Designing a nanobody against a bacterial HpcH/HpaI aldolase family protein

The target is a bacterial protein containing an HpcH/HpaI aldolase/citrate lyase domain. Its site consists mainly of loops and helices, with charged side chains beside exposed backbone. All structures and binding effects here come from computer prediction, not from laboratory measurement.

Target sequence: MKINNLEKFLSKTASGKSAAGIVVTSHDAAISELAADCGFDFVWLDMEHSPLTIVDAMHHMTALRGTGCAPFVRVAWNLPYLLKPVLDLAPAAVIVPMVNNACEAEAAVRACRYPADGGERGFAVRRANGYDRDSLDIYLEASRREPLVIVQIEHREAVRNIDEILRVEGLGGICIGPCDLSSSYGKTGRFDDPEVAGAIDRVRERTLEAGILLGGFCAGAFWQNRFMNWKALCTDSGLLASAARRLLQTHLNHAYAQ

Starting nanobody: QVQLVESGGGLVQPRGSLRLSCAASGFTLRNYEASWYRQAPGKEREMVSTIGRNGKLINYSDSVKGRFTISRDNAKNTVYLHMNSLKPEDTAVYYCNAYNPTKSPWGQGTQVTVSS

Predicted starting complex, target first:
């Protein structure tokens, strides 16, 4: 749909290019406008690990309308009541954390689709259907495939079940959660450990072979030579904090050297 | 290399039947949602029927419900459209489409003509 900029995102990934994004944790919708002006392909509005509310998410999505930058929303858990109000905002994608088997992936998809498509999503006249501006037939056709339903692979159990997860009808993507994944192997943050790297690369290879969109949070050297359809490169707060510390240290070095 | 080829079109009398086939080559159809679309002269392309990767989710447009049946044979890498009780308004070029989030190839089309 044009309201969520998904077409432009999919055009980039279909050309074989990696889409670049930023995780957003600030309530200020100006951050999303800034991200679009910087040329990011998507923002990842994080409602799992931030104080963001559904109203904040709506403001961020409003700021992105017409920019070509796509809004992704990560919900706090795989629960229908957490998904329902987000879906009515018409995000390009939803990211569902900690999905470990096909049954859980199917539940996430069912929560995001209407009954004609095997789902449990309830209909209301809201932002997603243009407040009744769009004909019901046009909206329902678009809703068969939107938003993209992305599930996170962040536990060794999910790695064991990756093939069954990838066969789930209506699944749009895989998001690797490398910190929690490495923790499930008892090796928190050690992505270069052969067991952890092997698990990550198995998920990558199987997802790409299945034609499912692959991505995740991809900061640092580990990811530089690993193709992903989409990469979140940083967080808004992490980028600001890193740049601010570097700027301050440069000033202090000059002030104290003289 | 990635190709969808439709076959089985032709000229048929009203209330007649046709079976369309769509054979995939250069990729495995089992990972794709498959669809039939049609386009009459001077009209926009419209969805006729869709079938999910595992065959569980099947949809038809209202204009063909009860008359057309979509099926798939993943072992033969092929999708079918059985068309019964054909009407002159079913006259169109019929296109096969395969979809997943990373690729959406189209066939070249096969002509179906229902004579009056």
């Amino acid at each position: 749909m044009k309201i969520n900029n998904l077409e432009k995102f999919l055009s980039k990934t279909a050309s074989g290019k990696s889409a670049a994004g930023i995780v957003v944790t600030s309530h200020d919708a100006a951050i999303s406008e800034l991200a679009a002006d910087c040329g990011f392909d998507f923002v990842w509005l994080d409602m799992e690990h931030s104080p963001l509310t559904i109203v904040d998410a709506m403001h961020h999505m409003t700021a992105l309308r017409g920019t070509g930058c796509a809004p992704f929303v990560r919900v706090a858990w795989n629960l229908p009541y957490l998904l329902k109000p987000v879906l009515d905002l018409a995000p390009a994608a939803v990211i569902v954390p900690m999905v470990n088997n096909a049954c859980e992936a199917e539940a996430a998809v069912r929560a995001c689709r209407y009954p004609a498509d095997g789902g449990e999503r309830g209909f209301a006249v809201r932002r997603a259907n243009g407040y009744d501006r769009d004909s019901l037939d046009i909206y329902l056709e678009a809703s068969r495939r939107e938003p993209l339903v992305i599930v996170q692979i962040e536990h060794r159990e999910a790695v064991r079940n990756i093939d069954e997860i990838l066969r789930v009808e209506g699944l749009g993507g895989i998001c690797i959660g490398p910190c929690d994944l490495s923790s499930s192997y008892g090796k928190t943050g050690r992505f270069d450990d052969p067991e952890v790297a092997g698990a990550i690369d198995r998920v990558r290879e199987r997802t790409l072979e299945a034609g499912i969109l692959l991505g995740g949070f991809c900061a640092g050297a580990f990811w530089q030579n690993r193709f992903m359809n989409w990469k979140a490169l940083c967080t808004d707060s992490g980028l600001l904090a890193s740049a601010a510390r570097r700027l301050l240290q440069t000033h202090l070095n000059h002030a104290y050297a003289q | 290399q990635v190709q969808l080829v439709e076959s089985g079109g032709g000229l048929v009398q009203p209330r007649g039947s046709l079976r369309l086939s769509c054979a995939a080559s250069g990729f495995t159809l089992r990972n794709y949602e498959a669809s039939w679309y049609r386009q009459a002269p001077g009209k926009e392309r419209e969805m006729v029927s869709t079938i999910g990767r595992n065959g569980k989710l099947i949809n038809y447009s209202d204009s063909v419900k009860g008359r057309f049946t979509i099926s798939r044979d993943n072992a033969k890498n092929t999708v079918y459209l059985h068309m019964n009780s054909l009407k002159p308004e079913d006259t169109a070029v019929y296109y096969c489409n395969a979809y997943n989030p990373t690729k959406s190839p189209w066939g070249q089309g096969t002509q179906v003509t229902v004579s009056s």

Residues are numbered sequentially along each chain, without an antibody numbering scheme. At the start, the binder's CDR1 loop forms a salt bridge from Glu33 to target Arg145, CDR2 lies along target residues 166–169 and Asp117, and CDR3 meets target Arg145, Gly172, Gly211 and Leu213. Every substitution is made in the binder, on the best design so far.

1. Problem: What does Tyr99→Gln do in CDR3? Solution: It is predicted to diminish binding sharply. Tyr99 packs against target Arg145, whereas the glutamine design has no reliable pose. An aromatic face suits arginine's flat, charged end, and glutamine probably cannot replace it.

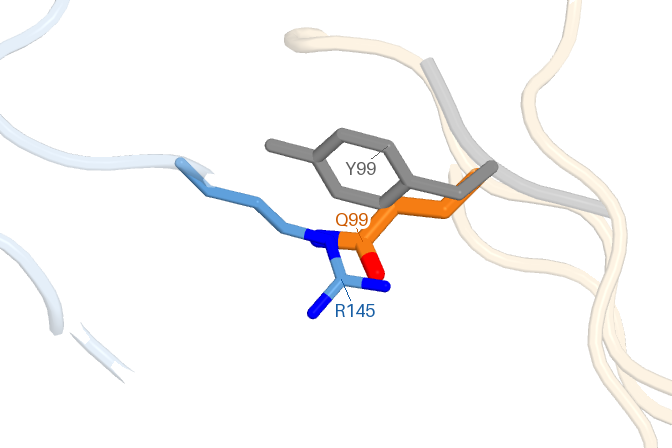
Tyr99→Gln beside target Arg145, with the old side chain gray, the new one orange and target residues blue. Dashes in these pictures mark polar contacts in a single prediction; the text follows the consensus of the predictions, so the two can differ.

2. Problem: How does Arg53→Lys + Pro101→Gly fare? Solution: Predicted binding diminishes greatly. In CDR2, Arg53 hydrogen-bonds to target Leu166, Val168 and Glu169, while in CDR3, Pro101 rests on target Gly172 and Leu213. The new design cannot be placed with confidence, and this pair alone cannot show which substitution is responsible.

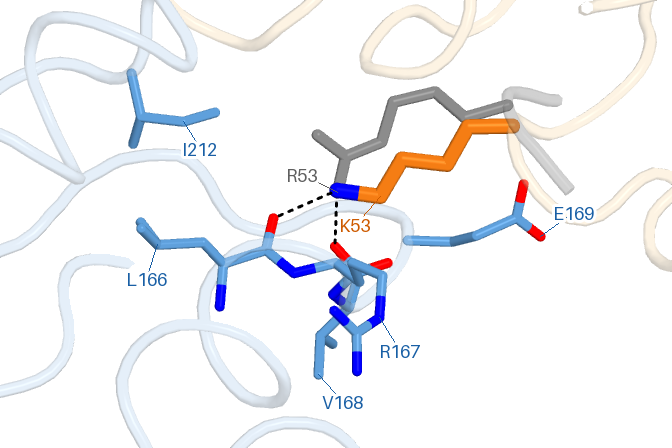
Arg53→Lys near target Leu166, Arg167, Val168 and Glu169.

3. Problem: What about Pro101→Gly alone? Solution: This is also predicted to diminish binding greatly. No dependable pose emerges, so this substitution suffices to account for design 2. Glycine removes the ring that sits on target Gly172 and Leu213 and may also loosen the loop.

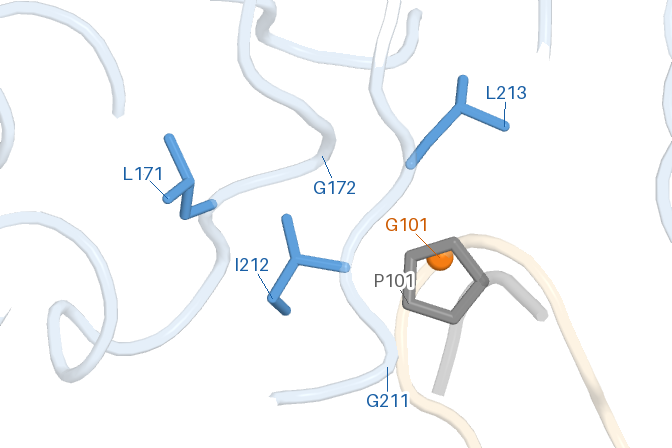
Pro101→Gly near target Gly172, Gly211 and Leu213.

4. Problem: What follows from Leu57→Asn + Pro101→Phe? Solution: The pair is predicted to diminish binding. Leu57, in CDR2, packs on target Asp117, but after the change the pose is uncertain. Phenylalanine may be too bulky for proline's place, though the polar asparagine could also contribute.

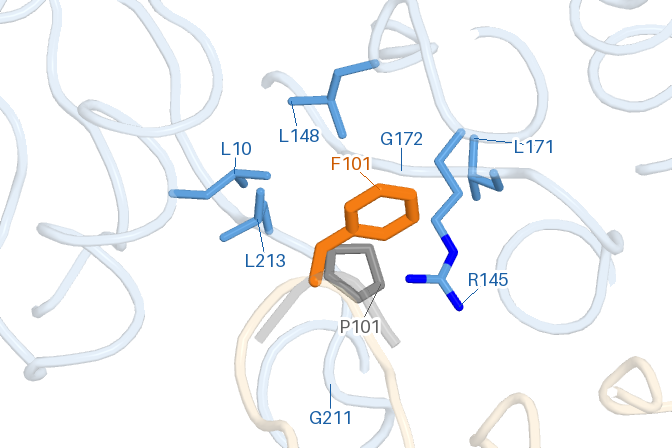
Pro101→Phe near target Leu148, Gly172 and Leu213.

5. Problem: How does Tyr99→Trp + Thr102→Ser compare? Solution: It is predicted to boost binding and becomes the best design so far. Trp99 still packs on target Arg145, now with a broader ring. Ser102 gives up threonine's contact with target Leu213 but keeps the hydrogen bond to the Gly211 backbone, and binder Pro101 additionally reaches target Ile212. Neither substitution can be credited alone.

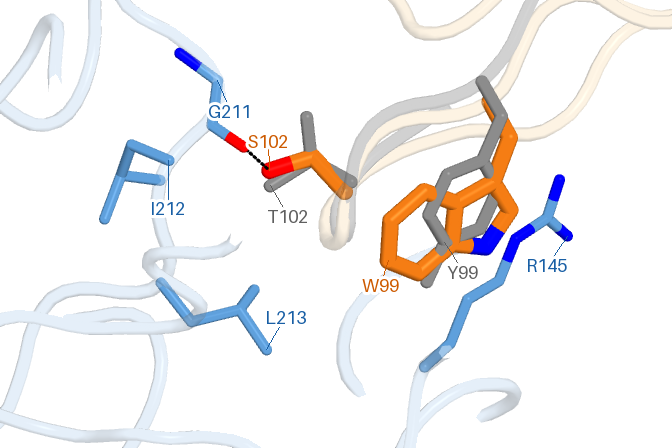
Tyr99→Trp + Thr102→Ser with target Arg145, Gly211, Ile212 and Leu213.

6. Problem: What happens with Ser102→Gly? Solution: Predicted binding diminishes. Glycine loses the hydrogen bond to target Gly211 and only grazes the surface. Binder Asn100 and Pro101 also lose their packing on Gly211 and Ile212, respectively. Despite new contacts elsewhere, this suggests that the hydroxyl helps seat CDR3.

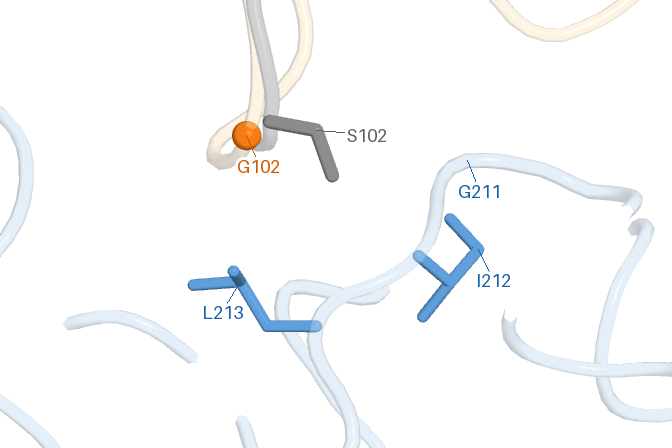
Ser102→Gly beside target Gly211, Ile212 and Leu213.

7. Problem: What is the effect of Arg53→His + Ser102→Asn? Solution: Together they are predicted to diminish binding markedly. His53 merely packs on target Glu169, without arginine's hydrogen bonds along residues 166–169. Asn102 loses the bond to target Gly211, and neighboring CDR3 contacts change as in design 6. Both loops lose an attachment, so both substitutions may matter.

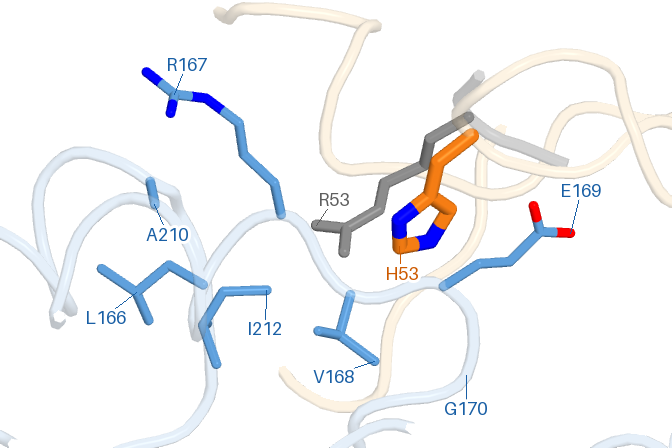
Arg53→His beside target Leu166, Arg167, Val168 and Glu169.

8. Problem: Where does Asn54→Asp + Pro101→Arg lead? Solution: It is predicted to diminish binding severely. The backbone of Asn54, in CDR2, bonds to target Glu169, and Pro101 packs on target Gly172, Ile212 and Leu213. The new design has no trustworthy pose. Aspartate might repel Glu169, and arginine might fit poorly in proline's largely nonpolar spot.

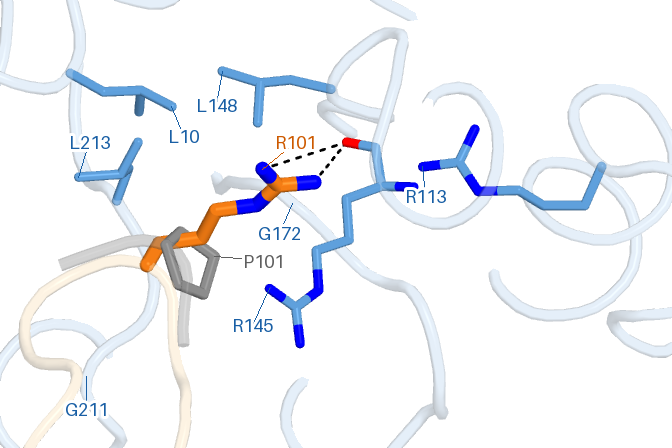
Pro101→Arg near target Arg145, Gly172 and Leu213.

9. Problem: What does Thr50→Ser + Asn59→Lys do in CDR2? Solution: The pair is predicted to boost binding, and both substitutions are carried forward. Ser50 loses threonine's hydrogen bond and packing with target Arg144. Lys59, however, turns asparagine's glancing contact with target Asp117 into a salt bridge. That bridge plausibly outweighs the loss, even with the like-charged Arg144 nearby, but neither change is tested alone.

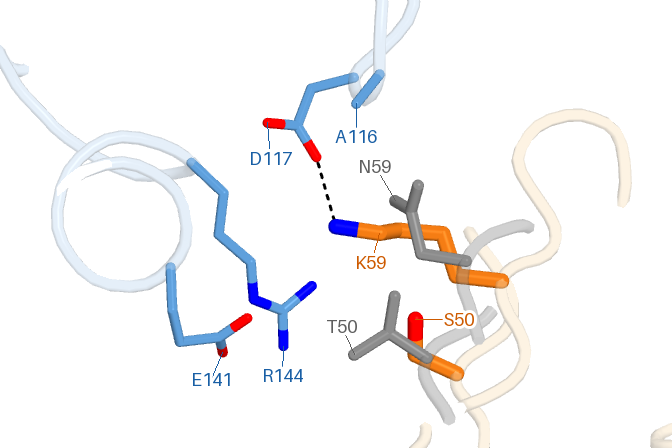
Thr50→Ser + Asn59→Lys near target Asp117, Glu141 and Arg144.

10. Problem: How does Asn100→Ser fare in CDR3? Solution: The substitution is predicted to diminish binding. Asparagine packs on target Gly211, which the shorter serine hardly reaches. Binder Ser102 also loses its backbone-to-backbone hydrogen bond with Gly211, so Asn100 may help position its neighbors.

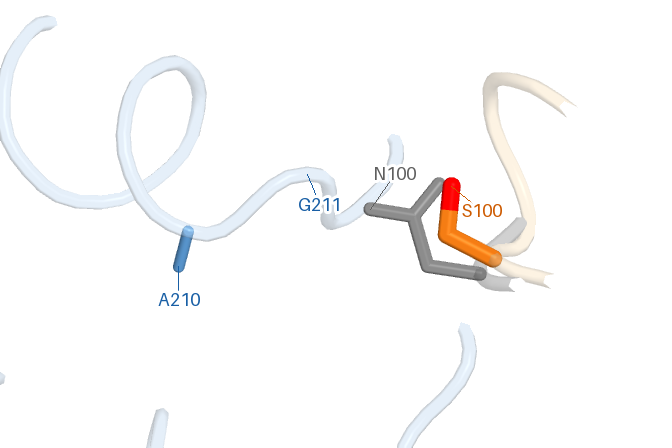
Asn100→Ser beside target Ala210 and Gly211.

11. Problem: What comes of Trp99→Gln? Solution: Predicted binding diminishes steeply. Glutamine still packs on target Arg145, although binder Asn31 loses its hydrogen bond to the target's Glu209 backbone. Taken with design 1, this suggests that touching Arg145 is not enough and that the aromatic ring matters.

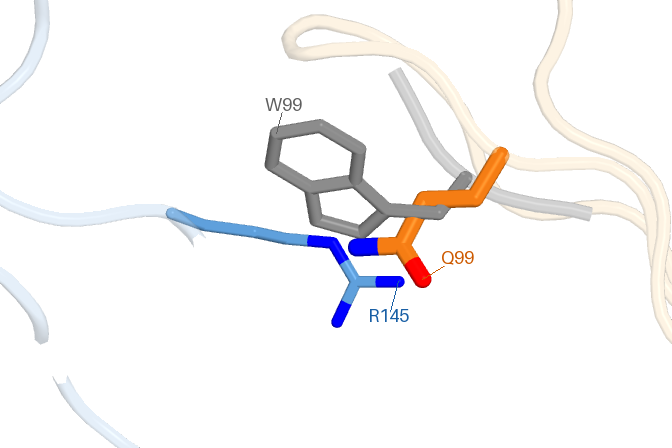
Trp99→Gln beside target Arg145.

12. Problem: What does Asn31→Leu do in CDR1? Solution: It is predicted to leave binding about the same and is not kept. Leucine preserves the packing on target Ala210 but cannot hydrogen-bond to the Glu209 backbone. A new bond from binder Tyr37 to target Glu141 may compensate, or the lost bond may matter little.

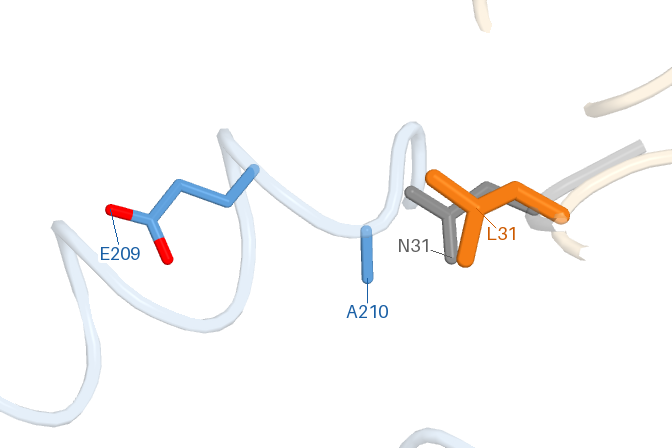
Asn31→Leu beside target Glu209 and Ala210.

13. Problem: How does Arg53→Gln + Leu57→Lys compare? Solution: This design is predicted to diminish binding. Gln53 still bonds to target Glu169 but trades the backbone bonds to Leu166 and Val168 for one to Gly170. Lys57 adds a hydrogen bond to the target's Asp117 backbone, yet binder Lys59 loses its salt bridge there and Asn100 leaves target Gly211. The new contacts apparently fail to repay these losses.

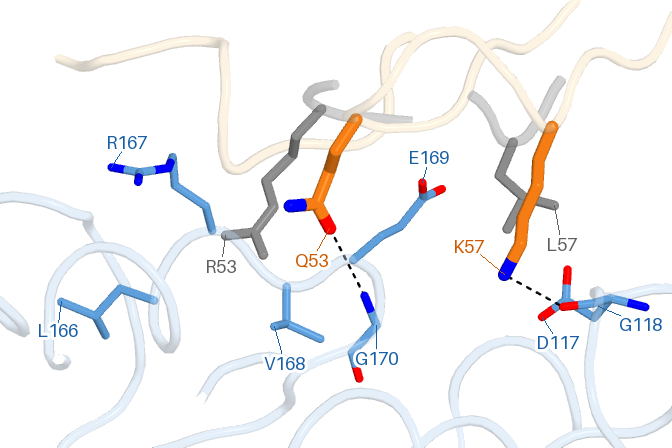
Arg53→Gln + Leu57→Lys near target Asp117, Leu166, Val168, Glu169 and Gly170.

14. Problem: What happens with Lys59→Asp? Solution: It is predicted to diminish binding strongly. The salt bridge to target Asp117 disappears, and the new negative charge sits near target Glu141. Attraction probably gives way to repulsion, which supports a role for lysine in design 9.

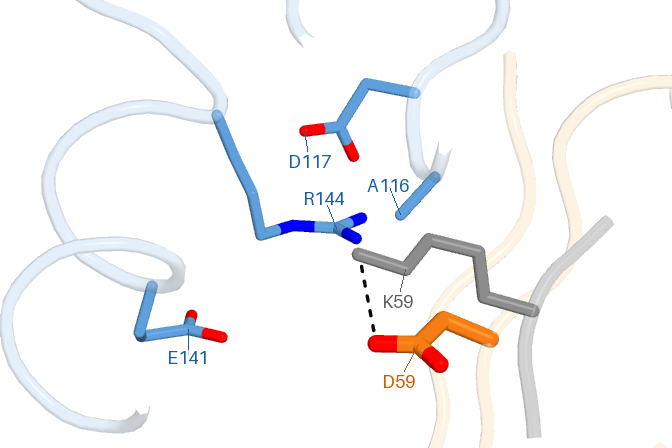
Lys59→Asp near target Asp117, Glu141 and Arg144.

15. Problem: What does Arg53→Lys do on its own? Solution: It is predicted to boost binding greatly, giving a new best design so far. Lysine keeps the bonds to target Leu166 and Glu169 and drops the one to Val168. It also packs on Arg167 and Glu169, and bonds to Arg167 through its own backbone. Binder Arg30 now engages Arg167 too, despite their like charges. The slimmer side chain may let both loops settle closer, a benefit that Pro101→Gly could have masked in design 2.

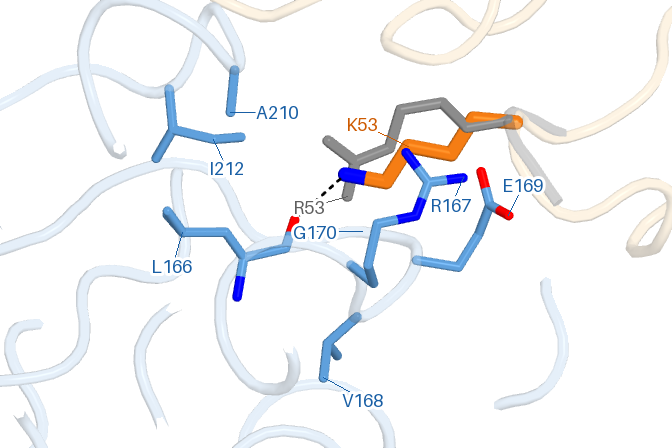
Arg53→Lys beside target Leu166, Arg167, Val168 and Glu169.

16. Problem: What is the effect of Asn54→His? Solution: Predicted binding diminishes. Histidine keeps the bond to the target's Arg167 backbone but loses those to the Arg167 side chain and Glu169. Binder Arg30 also parts from Arg167. The ring may be too large for a spot that suits a compact amide.

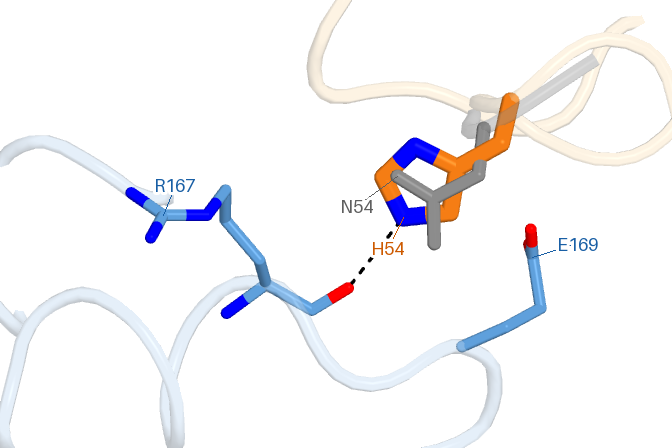
Asn54→His beside target Arg167 and Glu169.

17. Problem: How does Lys53→Gly + Pro101→Leu fare? Solution: It is predicted to diminish binding heavily, and no convincing pose remains. Glycine removes the side chain that reaches target Leu166, while leucine replaces the rigid ring lying on target Gly172, Ile212 and Leu213. Either loss could be responsible.

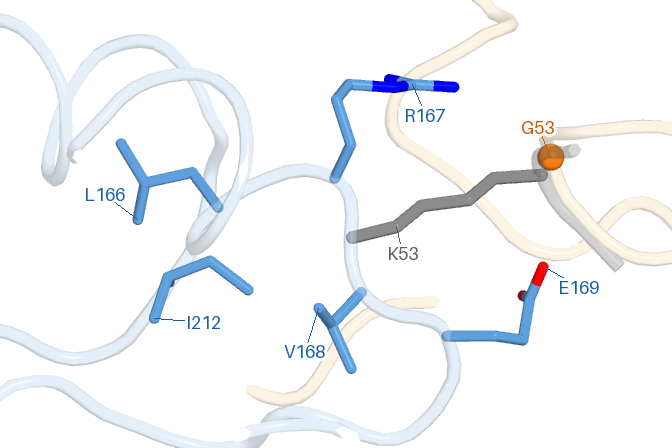
Lys53→Gly laid onto the earlier design's pose, near target Leu166, Arg167 and Glu169.

The best design overall is design 15, which carries Thr50→Ser + Arg53→Lys + Asn59→Lys + Tyr99→Trp + Thr102→Ser. Its interface is modelled with confidence, and its predicted binding is far stronger than that of the starting nanobody.

Final nanobody: QVQLVESGGGLVQPRGSLRLSCAASGFTLRNYEASWYRQAPGKEREMVSSIGKNGKLIKYSDSVKGRFTISRDNAKNTVYLHMNSLKPEDTAVYYCNAWNPSKSPWGQGTQVTVSS

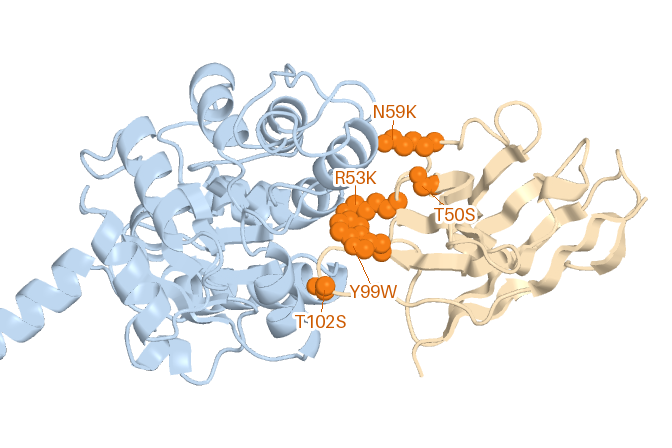
The whole final complex, with the target pale blue, the binder pale orange and side chains that differ from the start as orange spheres.

In CDR3, the predictions favor an aromatic ring at binder position 99 against target Arg145, and proline at 101 on Gly172, Ile212 and Leu213. Around target Gly211, they favor asparagine at 100 and a small hydroxyl side chain at 102. In CDR2, they favor lysine at 53 and asparagine at 54 along target residues 166–169, and a positive charge at 59 for Asp117. In CDR1, position 31 accepts asparagine or leucine, while Glu33, never varied, pairs with target Arg144 and Arg145.

The predictions argue against glutamine at 99, serine at 100, glycine at 102, histidine at 54 and a negative charge at 59. Every design that replaces Pro101 loses its reliable pose, although only glycine is tested there alone.